User: The target is neurogenic locus notch homolog protein 1-like, from Amniota, possibly only part of the protein.

Target sequence: NLVRWCDSSPCKNGGKCWQTSNHYRCECPSGWTGLYCDVPNVSCEVAARRQGLDVARLCRNSGLCVDRGNTHFCHCQPGYTGSYCEEQVDECSPNPCQNGATCTDYLGGYSCECVAGYHGRNCSEEIKECLSHPCQNGGTCIDLLNTYKCSCPRGTQ

Starting binder: RKKFDFSDEELRFMFKNDFQEYMRRIGRRGTSEMMEEMFEEFKKIDFENFDEYYKKFLKIMEKFLSQ

Predicted complex (target, then binder):
Amino acid sequence: NLVRWCDSSPCKNGGKCWQTSNHYRCECPSGWTGLYCDVPNVSCEVAARRQGLDVARLCRNSGLCVDRGNTHFCHCQPGYTGSYCEEQVDECSPNPCQNGATCTDYLGGYSCECVAGYHGRNCSEEIKECLSHPCQNGGTCIDLLNTYKCSCPRGTQ
Amino acid sequence: RKKFDFSDEELRFMFKNDFQEYMRRIGRRGTSEMMEEMFEEFKKIDFENFDEYYKKFLKIMEKFLSQ
């Protein structure tokens, strides 16, 4: 099924949205740029004045506006995105954590709390307890979920 | 010569931010490995202004996501 990105009208100011099954893009009219056609081709100062803002506040969330050519862009702080840094990135959407782990979103990052038996950044790796060679006295190690079992060879204690 | 005074570091920062936003928008997890591979292709194309930056960025996204 075709994902309907263009139905949310992501391209602003008369931009034309094109999509396929796996990507989209905006075709911006003259005078506009940005991923969403929401950045006018003017300086930071002019753009801020149009919004009734100091230039220092044009880019939200402490972003820095930089003039380039006949337009501008915002350098956003970690954890923020959007043409004017107006969106907060949710690092847990889509959820990077696997195997039933709980994702906690932090500004500019995330963490996964793994359920028993799993580890790794995204809890995608099953713990192989036998790799630590936990059995002593020559016992054979058998991996189990979240534990291990030692099988004693014949003739040993 | 480039008409922008962007260093490679600035371009990487911009590309990373736009990549993360784009992947978020389409609901897909973008890994650092994916981003770096795409950025290396992105760097091979010269451009002269911001309009060319976004056209080049979108071309790279289209190329990789159509696979």

Expert: The structures and effects here all come from comparing computed models, and none is measured.

User: With the starting binder as the reference, do R25Y and R29K give a predicted gain, loss or no change?

Expert: A loss. In the reference, binder R25 hydrogen-bonds to target S8 and lies against target Y24, while R29, in a binder loop, rests on target P96. The mutant cannot be placed reliably on the target, so its contacts are unknown and neither substitution can be singled out.

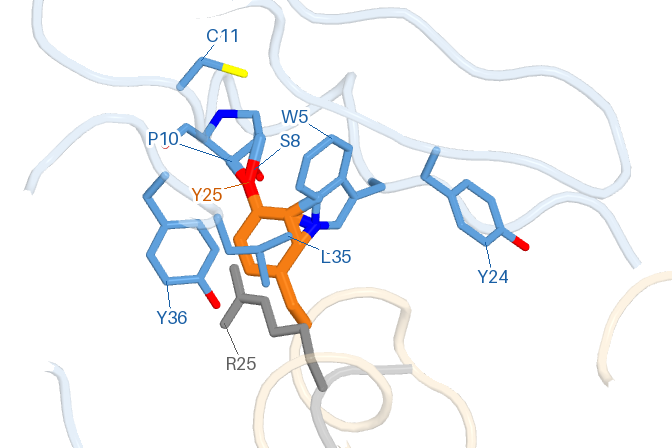
R25Y near target W5, S8, Y24 and Y36, with the old side chain gray, the new one orange and target residues blue. Throughout, dashed lines are the polar contacts of just the one model drawn; some don't hold up in repeat predictions, and the text doesn't count them.

User: Do Y22F and L58K reduce the predicted affinity?

Expert: Yes, they reduce it. Binder Y22, in helix 1, rests on target Y24 and hydrogen-bonds to its backbone; binder L58, in helix 3, leans on target R25. Phenylalanine lacks tyrosine's hydroxyl, and lysine could bring a positive charge beside that arginine. Either might hurt, but the mutant's placement is too uncertain to tell.

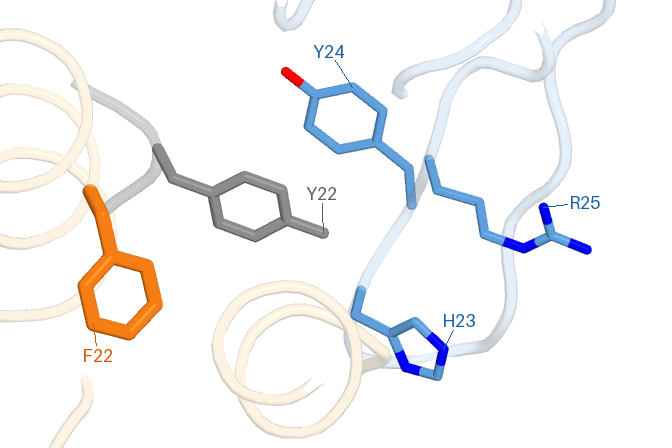
Y22F laid onto the earlier design's pose, beside target H23, Y24 and R25.

User: What should I expect from D5E with R25T?

Expert: Expect roughly unchanged binding. Binder D5, in a loop, only grazes target R68, and glutamate finds no lasting partner. Binder T25 gives up the hydrogen bond to target S8 but keeps touching Y24 and adds contact and a hydrogen bond with Y36, possibly an even trade. The starting binder remains the reference.

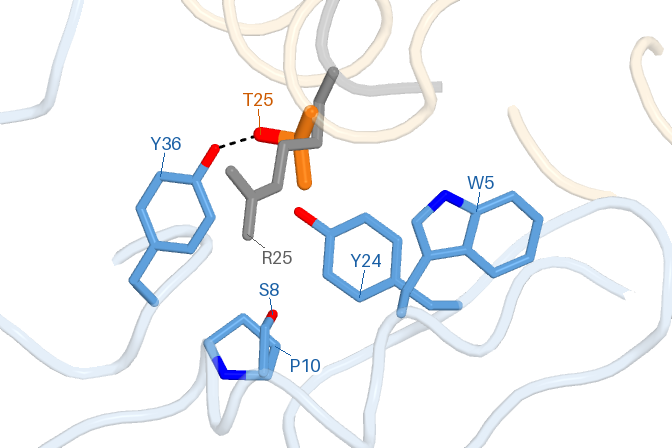
R25T with target W5, S8, Y24 and Y36.

User: What is the predicted effect of D5L and L58F?

Expert: Positive, and strongly so. Binder L5 skims target R68 just as the aspartate does. Binder F58 keeps the leucine's contact with target R25 and also reaches C26 and L35. The broad ring probably covers more nonpolar surface, which makes it the likelier contributor, though the substitutions come together. This mutant becomes the reference.

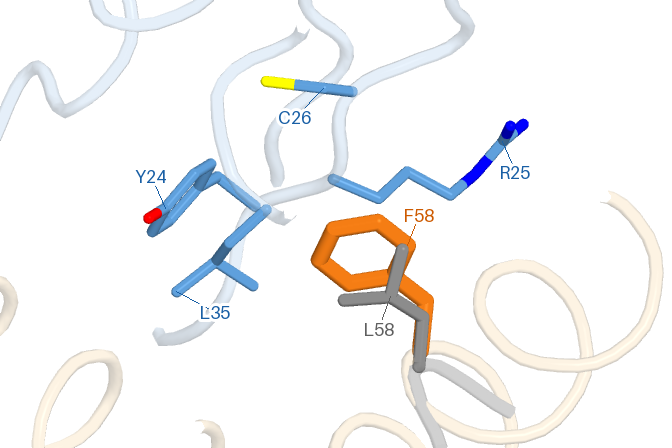
L58F with target Y24, R25, C26 and L35.

User: How would you classify N17L with E62T: predicted to enhance affinity, reduce it or be neutral?

Expert: Affinity-reducing. Binder N17, in helix 1, hydrogen-bonds to target T81 through both side chain and backbone. Leucine has no polar group on its side chain and meets target F73 instead. In helix 3, the shorter binder T62 hardly reaches target H23, which E62 lies against. Both changes plausibly cost something.

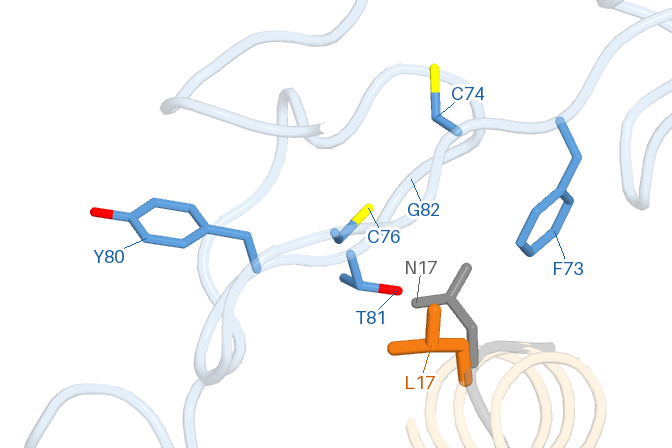
N17L with target F73, Y80, T81 and G82.

User: Gain, loss or no change in the prediction for F58Q with E62T?

Expert: A loss. Binder Q58 still touches target R25 but lets go of C26 and L35, consistent with a nonpolar ring suiting that patch better than an amide. Binder T62 holds its contact with target H23 this time, although it is common to this mutant and the last and may share the blame.

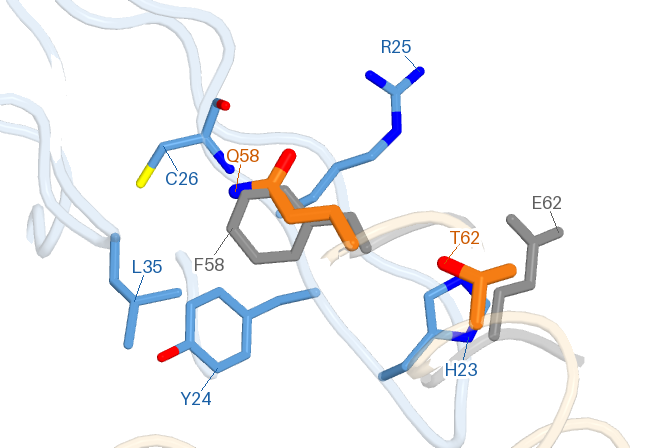
F58Q and E62T with target H23, R25, C26 and L35.

User: Do F13Y and Y54F lower the modelled affinity?

Expert: No, they leave it about as it is. Binder F13, in helix 1, sits against target H75 and C76; tyrosine touches F73 and H75 and hydrogen-bonds to the C76 backbone. In helix 3, binder position 54 covers target G34 and L35 with or without its hydroxyl. The rings seem to matter more than the hydroxyls, and the reference stays.

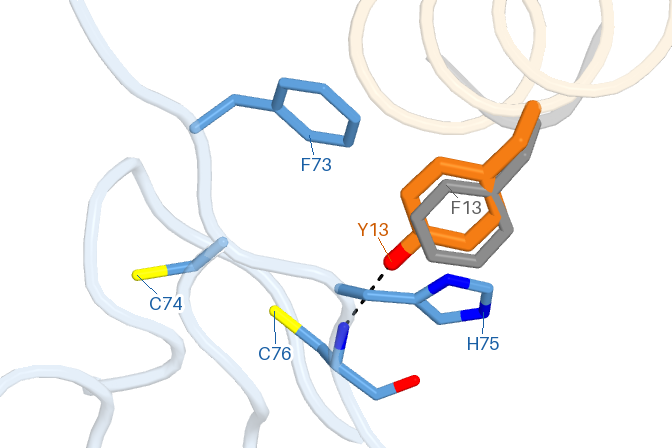
F13Y with target F73, C74, H75 and C76.

User: What would you expect if E10Q and I26V were applied?

Expert: Expect much the same binding. Both are in helix 1. The salt bridge from binder E10 to target R68 becomes a hydrogen bond from glutamine, so a polar partner may be enough. Binder V26, though smaller than isoleucine, still meets the target's aromatic W5 and Y24. Neither substitution is carried forward.

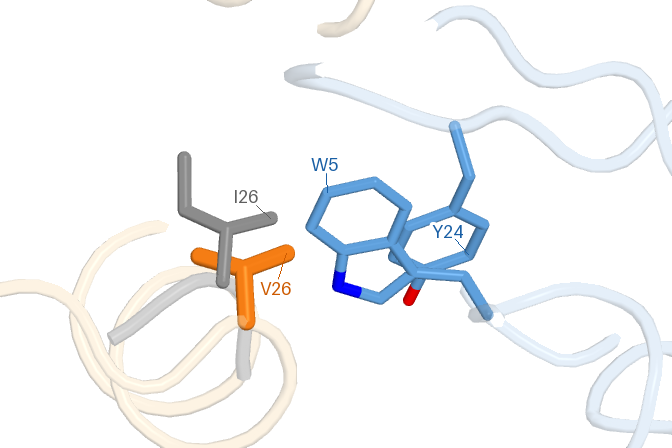
I26V with target W5 and Y24.

User: A verdict on the predicted effect of Y22H with M61L?

Expert: Positive. Binder H22 preserves the tyrosine's contact with target Y24 and the hydrogen bond to its backbone, and now also touches and hydrogen-bonds to target Y36. A compact ring with two nitrogens seems well suited to bridging these tyrosines. In helix 3, binder L61 brushes target H23, where methionine has no lasting contact. Binder E21 and R25 lose hydrogen bonds to target Y36 and S8 respectively, yet the pair comes out ahead and enters the reference.

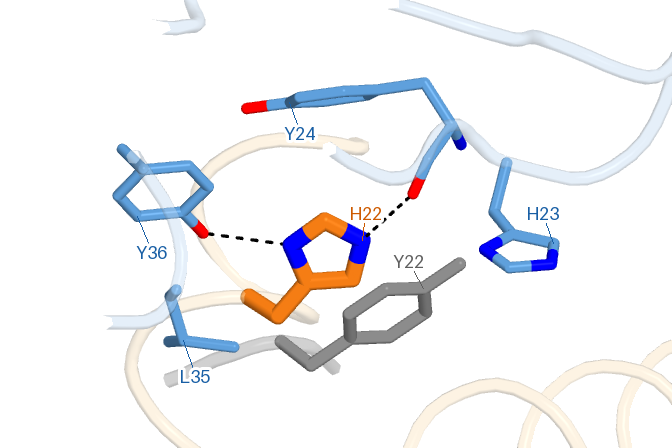
Y22H with target H23, Y24, L35 and Y36.

User: Is F6M with Q20E predicted to be affinity-enhancing, affinity-reducing or neutral?

Expert: Neutral. In the binder's first loop, M6 keeps the phenylalanine's contact with target F73 and adds R68, so a flexible nonpolar side chain appears to serve too. Binder Q20 hydrogen-bonds to target E91, whereas E20 has no steady partner, perhaps because like charges repel. The reference is unchanged.

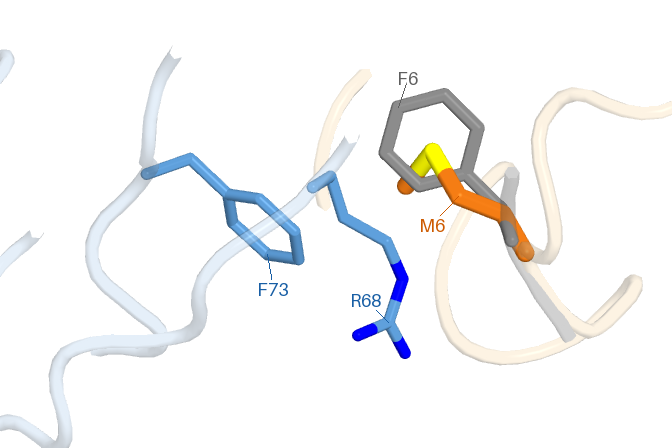
F6M with target R68 and F73.

User: Do F4M and E21H give a computed gain, loss or no change?

Expert: A gain. Binder position 4 has no lasting contact with the target either way. In helix 1, binder H21 keeps the glutamate's contacts with target L35, Y36 and G82, drops T81 and hydrogen-bonds to E87. Binder R25 also forms a salt bridge with target E87. Removing a negative charge near this acidic residue probably helps, although F4M cannot be ruled out. This mutant is the new reference.

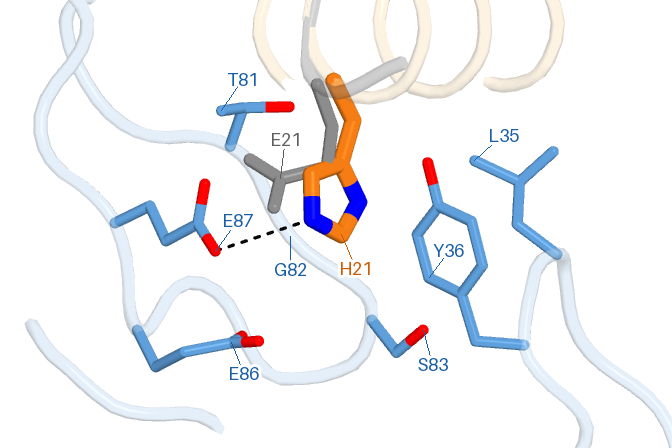
E21H with target L35, Y36, G82, E86 and E87.

User: Do F13I and R25H reduce the predicted affinity?

Expert: No, it stays about level. Binder I13 retains only target H75 from the C74 to C76 stretch that phenylalanine covers. Binder H25 stays against target Y36 and replaces the salt bridge to E87 with a hydrogen bond. Both positions look tolerant, and the reference stands.

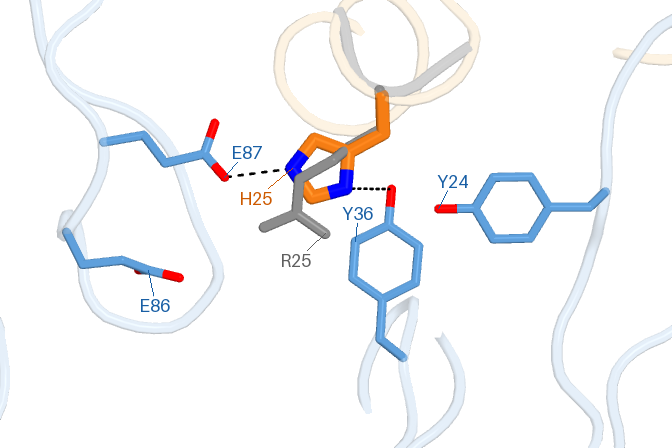
R25H with target Y24, Y36, E86 and E87.

User: What should I expect from L5I with I26F?

Expert: Expect much weaker binding. Binder L5 lies against target R68 in the reference, while I5 makes a backbone hydrogen bond to it instead. Binder F26 meets the same target W5, H23 and Y24 as isoleucine. Elsewhere, binder R29, F50 and E62 lose their links to target P96, R68 and T20 respectively. The bulky ring or the branched isoleucine may shift the binder, but the contacts do not clearly explain so large a drop.

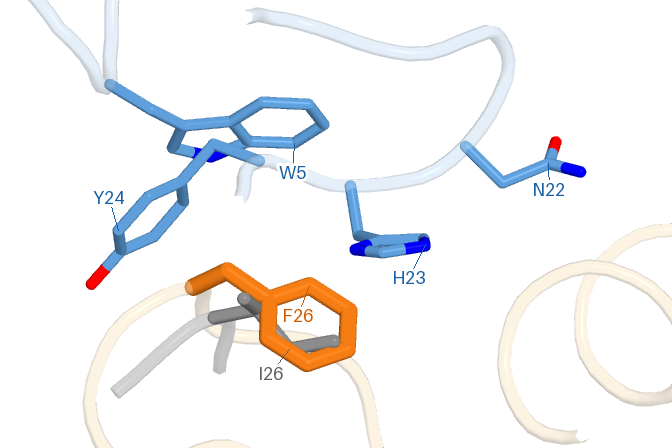
I26F with target W5, N22, H23 and Y24.

User: How do R25M and E62D affect the modelled binding?

Expert: Neutral. Binder M25 still rests on target Y36, but the salt bridge to E87 goes, as does the hydrogen bond from binder H21 to E87. Binder D62 keeps hydrogen bonds to target T20 and H23 and loses the one to N22. New contacts, such as binder R24 with target V89, may compensate. The reference stays.

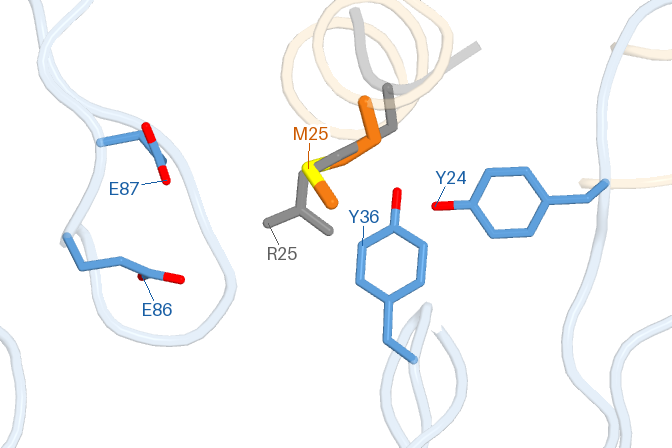
R25M with target Y24, Y36, E86 and E87.

User: How would you classify the prediction for L65D with S66L?

Expert: Affinity-reducing, by a wide margin. At the end of helix 3, binder L65 nestles against target N22 and H23, while aspartate only skims N22. Binder position 66 grazes N22 as either serine or leucine. Binder H22 also loses its hydrogen bond to the target Y24 backbone, and binder L5 and D18 come away from target R68 and L35. Swapping a nonpolar contact for a charge is the likelier cause, with effects that seem to spread across the interface.

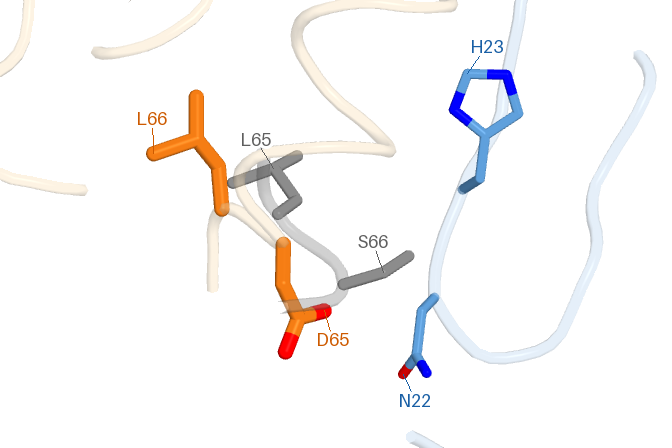
L65D and S66L with target N22 and H23.

User: Predicted gain, loss or no change from H22S with S32Y?

Expert: A loss. Binder S22 makes only glancing contact with target L35 and Y36, giving up the histidine's hydrogen bonds to Y36 and the Y24 backbone. Serine is probably too short to span that gap. In helix 2, binder Y32 brushes target P94, N95 and P96, which S32 does not steadily reach, while binder R29 loses its contact with P96.

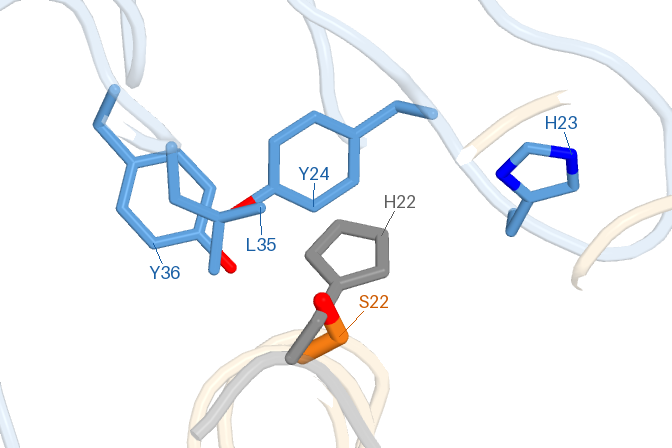
H22S with target H23, Y24, L35 and Y36.

User: Which design comes out best overall?

Expert: The reference carrying F4M, D5L, E21H, Y22H, L58F and M61L. It is predicted to bind far better than the starting binder, with a confidently modelled interface.

Final binder: RKKMLFSDEELRFMFKNDFQHHMRRIGRRGTSEMMEEMFEEFKKIDFENFDEYYKKFFKILEKFLSQ

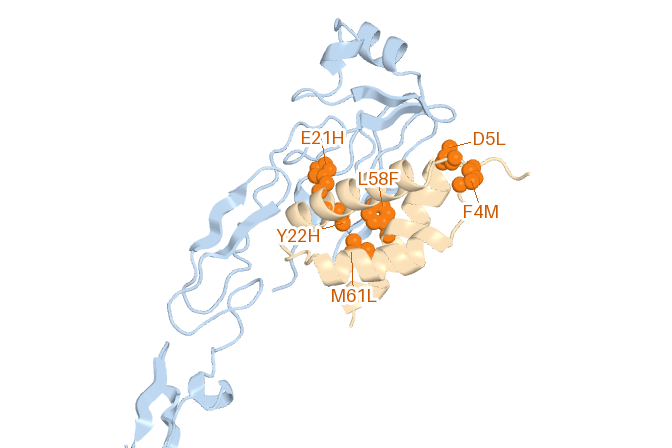
The whole final complex, with the target pale blue, the binder pale orange and side chains that differ from the start as orange spheres.

User: What does this target want from a binder?

Expert: The predictions favor nonpolar cover from helix 3 and hydrogen bonding from helix 1, though paired substitutions make each position's role an inference. The binder's aromatic Y54, F57 and F58 gather around target L35, with F58 also reaching target H23 and R25. Binder L65 covers target N22 and H23, beside an acidic residue at binder position 62.

In helix 1, the models favor histidine at binder position 22 to bridge target Y24 and Y36, histidine at 21 near target E87, and asparagine at 17 for target T81. A modest aliphatic side chain at binder position 26 suits target W5 and Y24. Binder L5, F6, E10 and M14 engage the patch formed by target R68 and F73. Binder positions 6, 10, 13 and 25 accept some variation, and the salt bridges at 10 and 25 appear replaceable.

Based on the pairs with weaker predicted binding, the binder changes to avoid are lysine or glutamine at 58, phenylalanine or serine at 22, leucine at 17, threonine at 62 and tyrosine at 25. The steepest predicted losses come with L65D alongside S66L, and with I26F alongside L5I.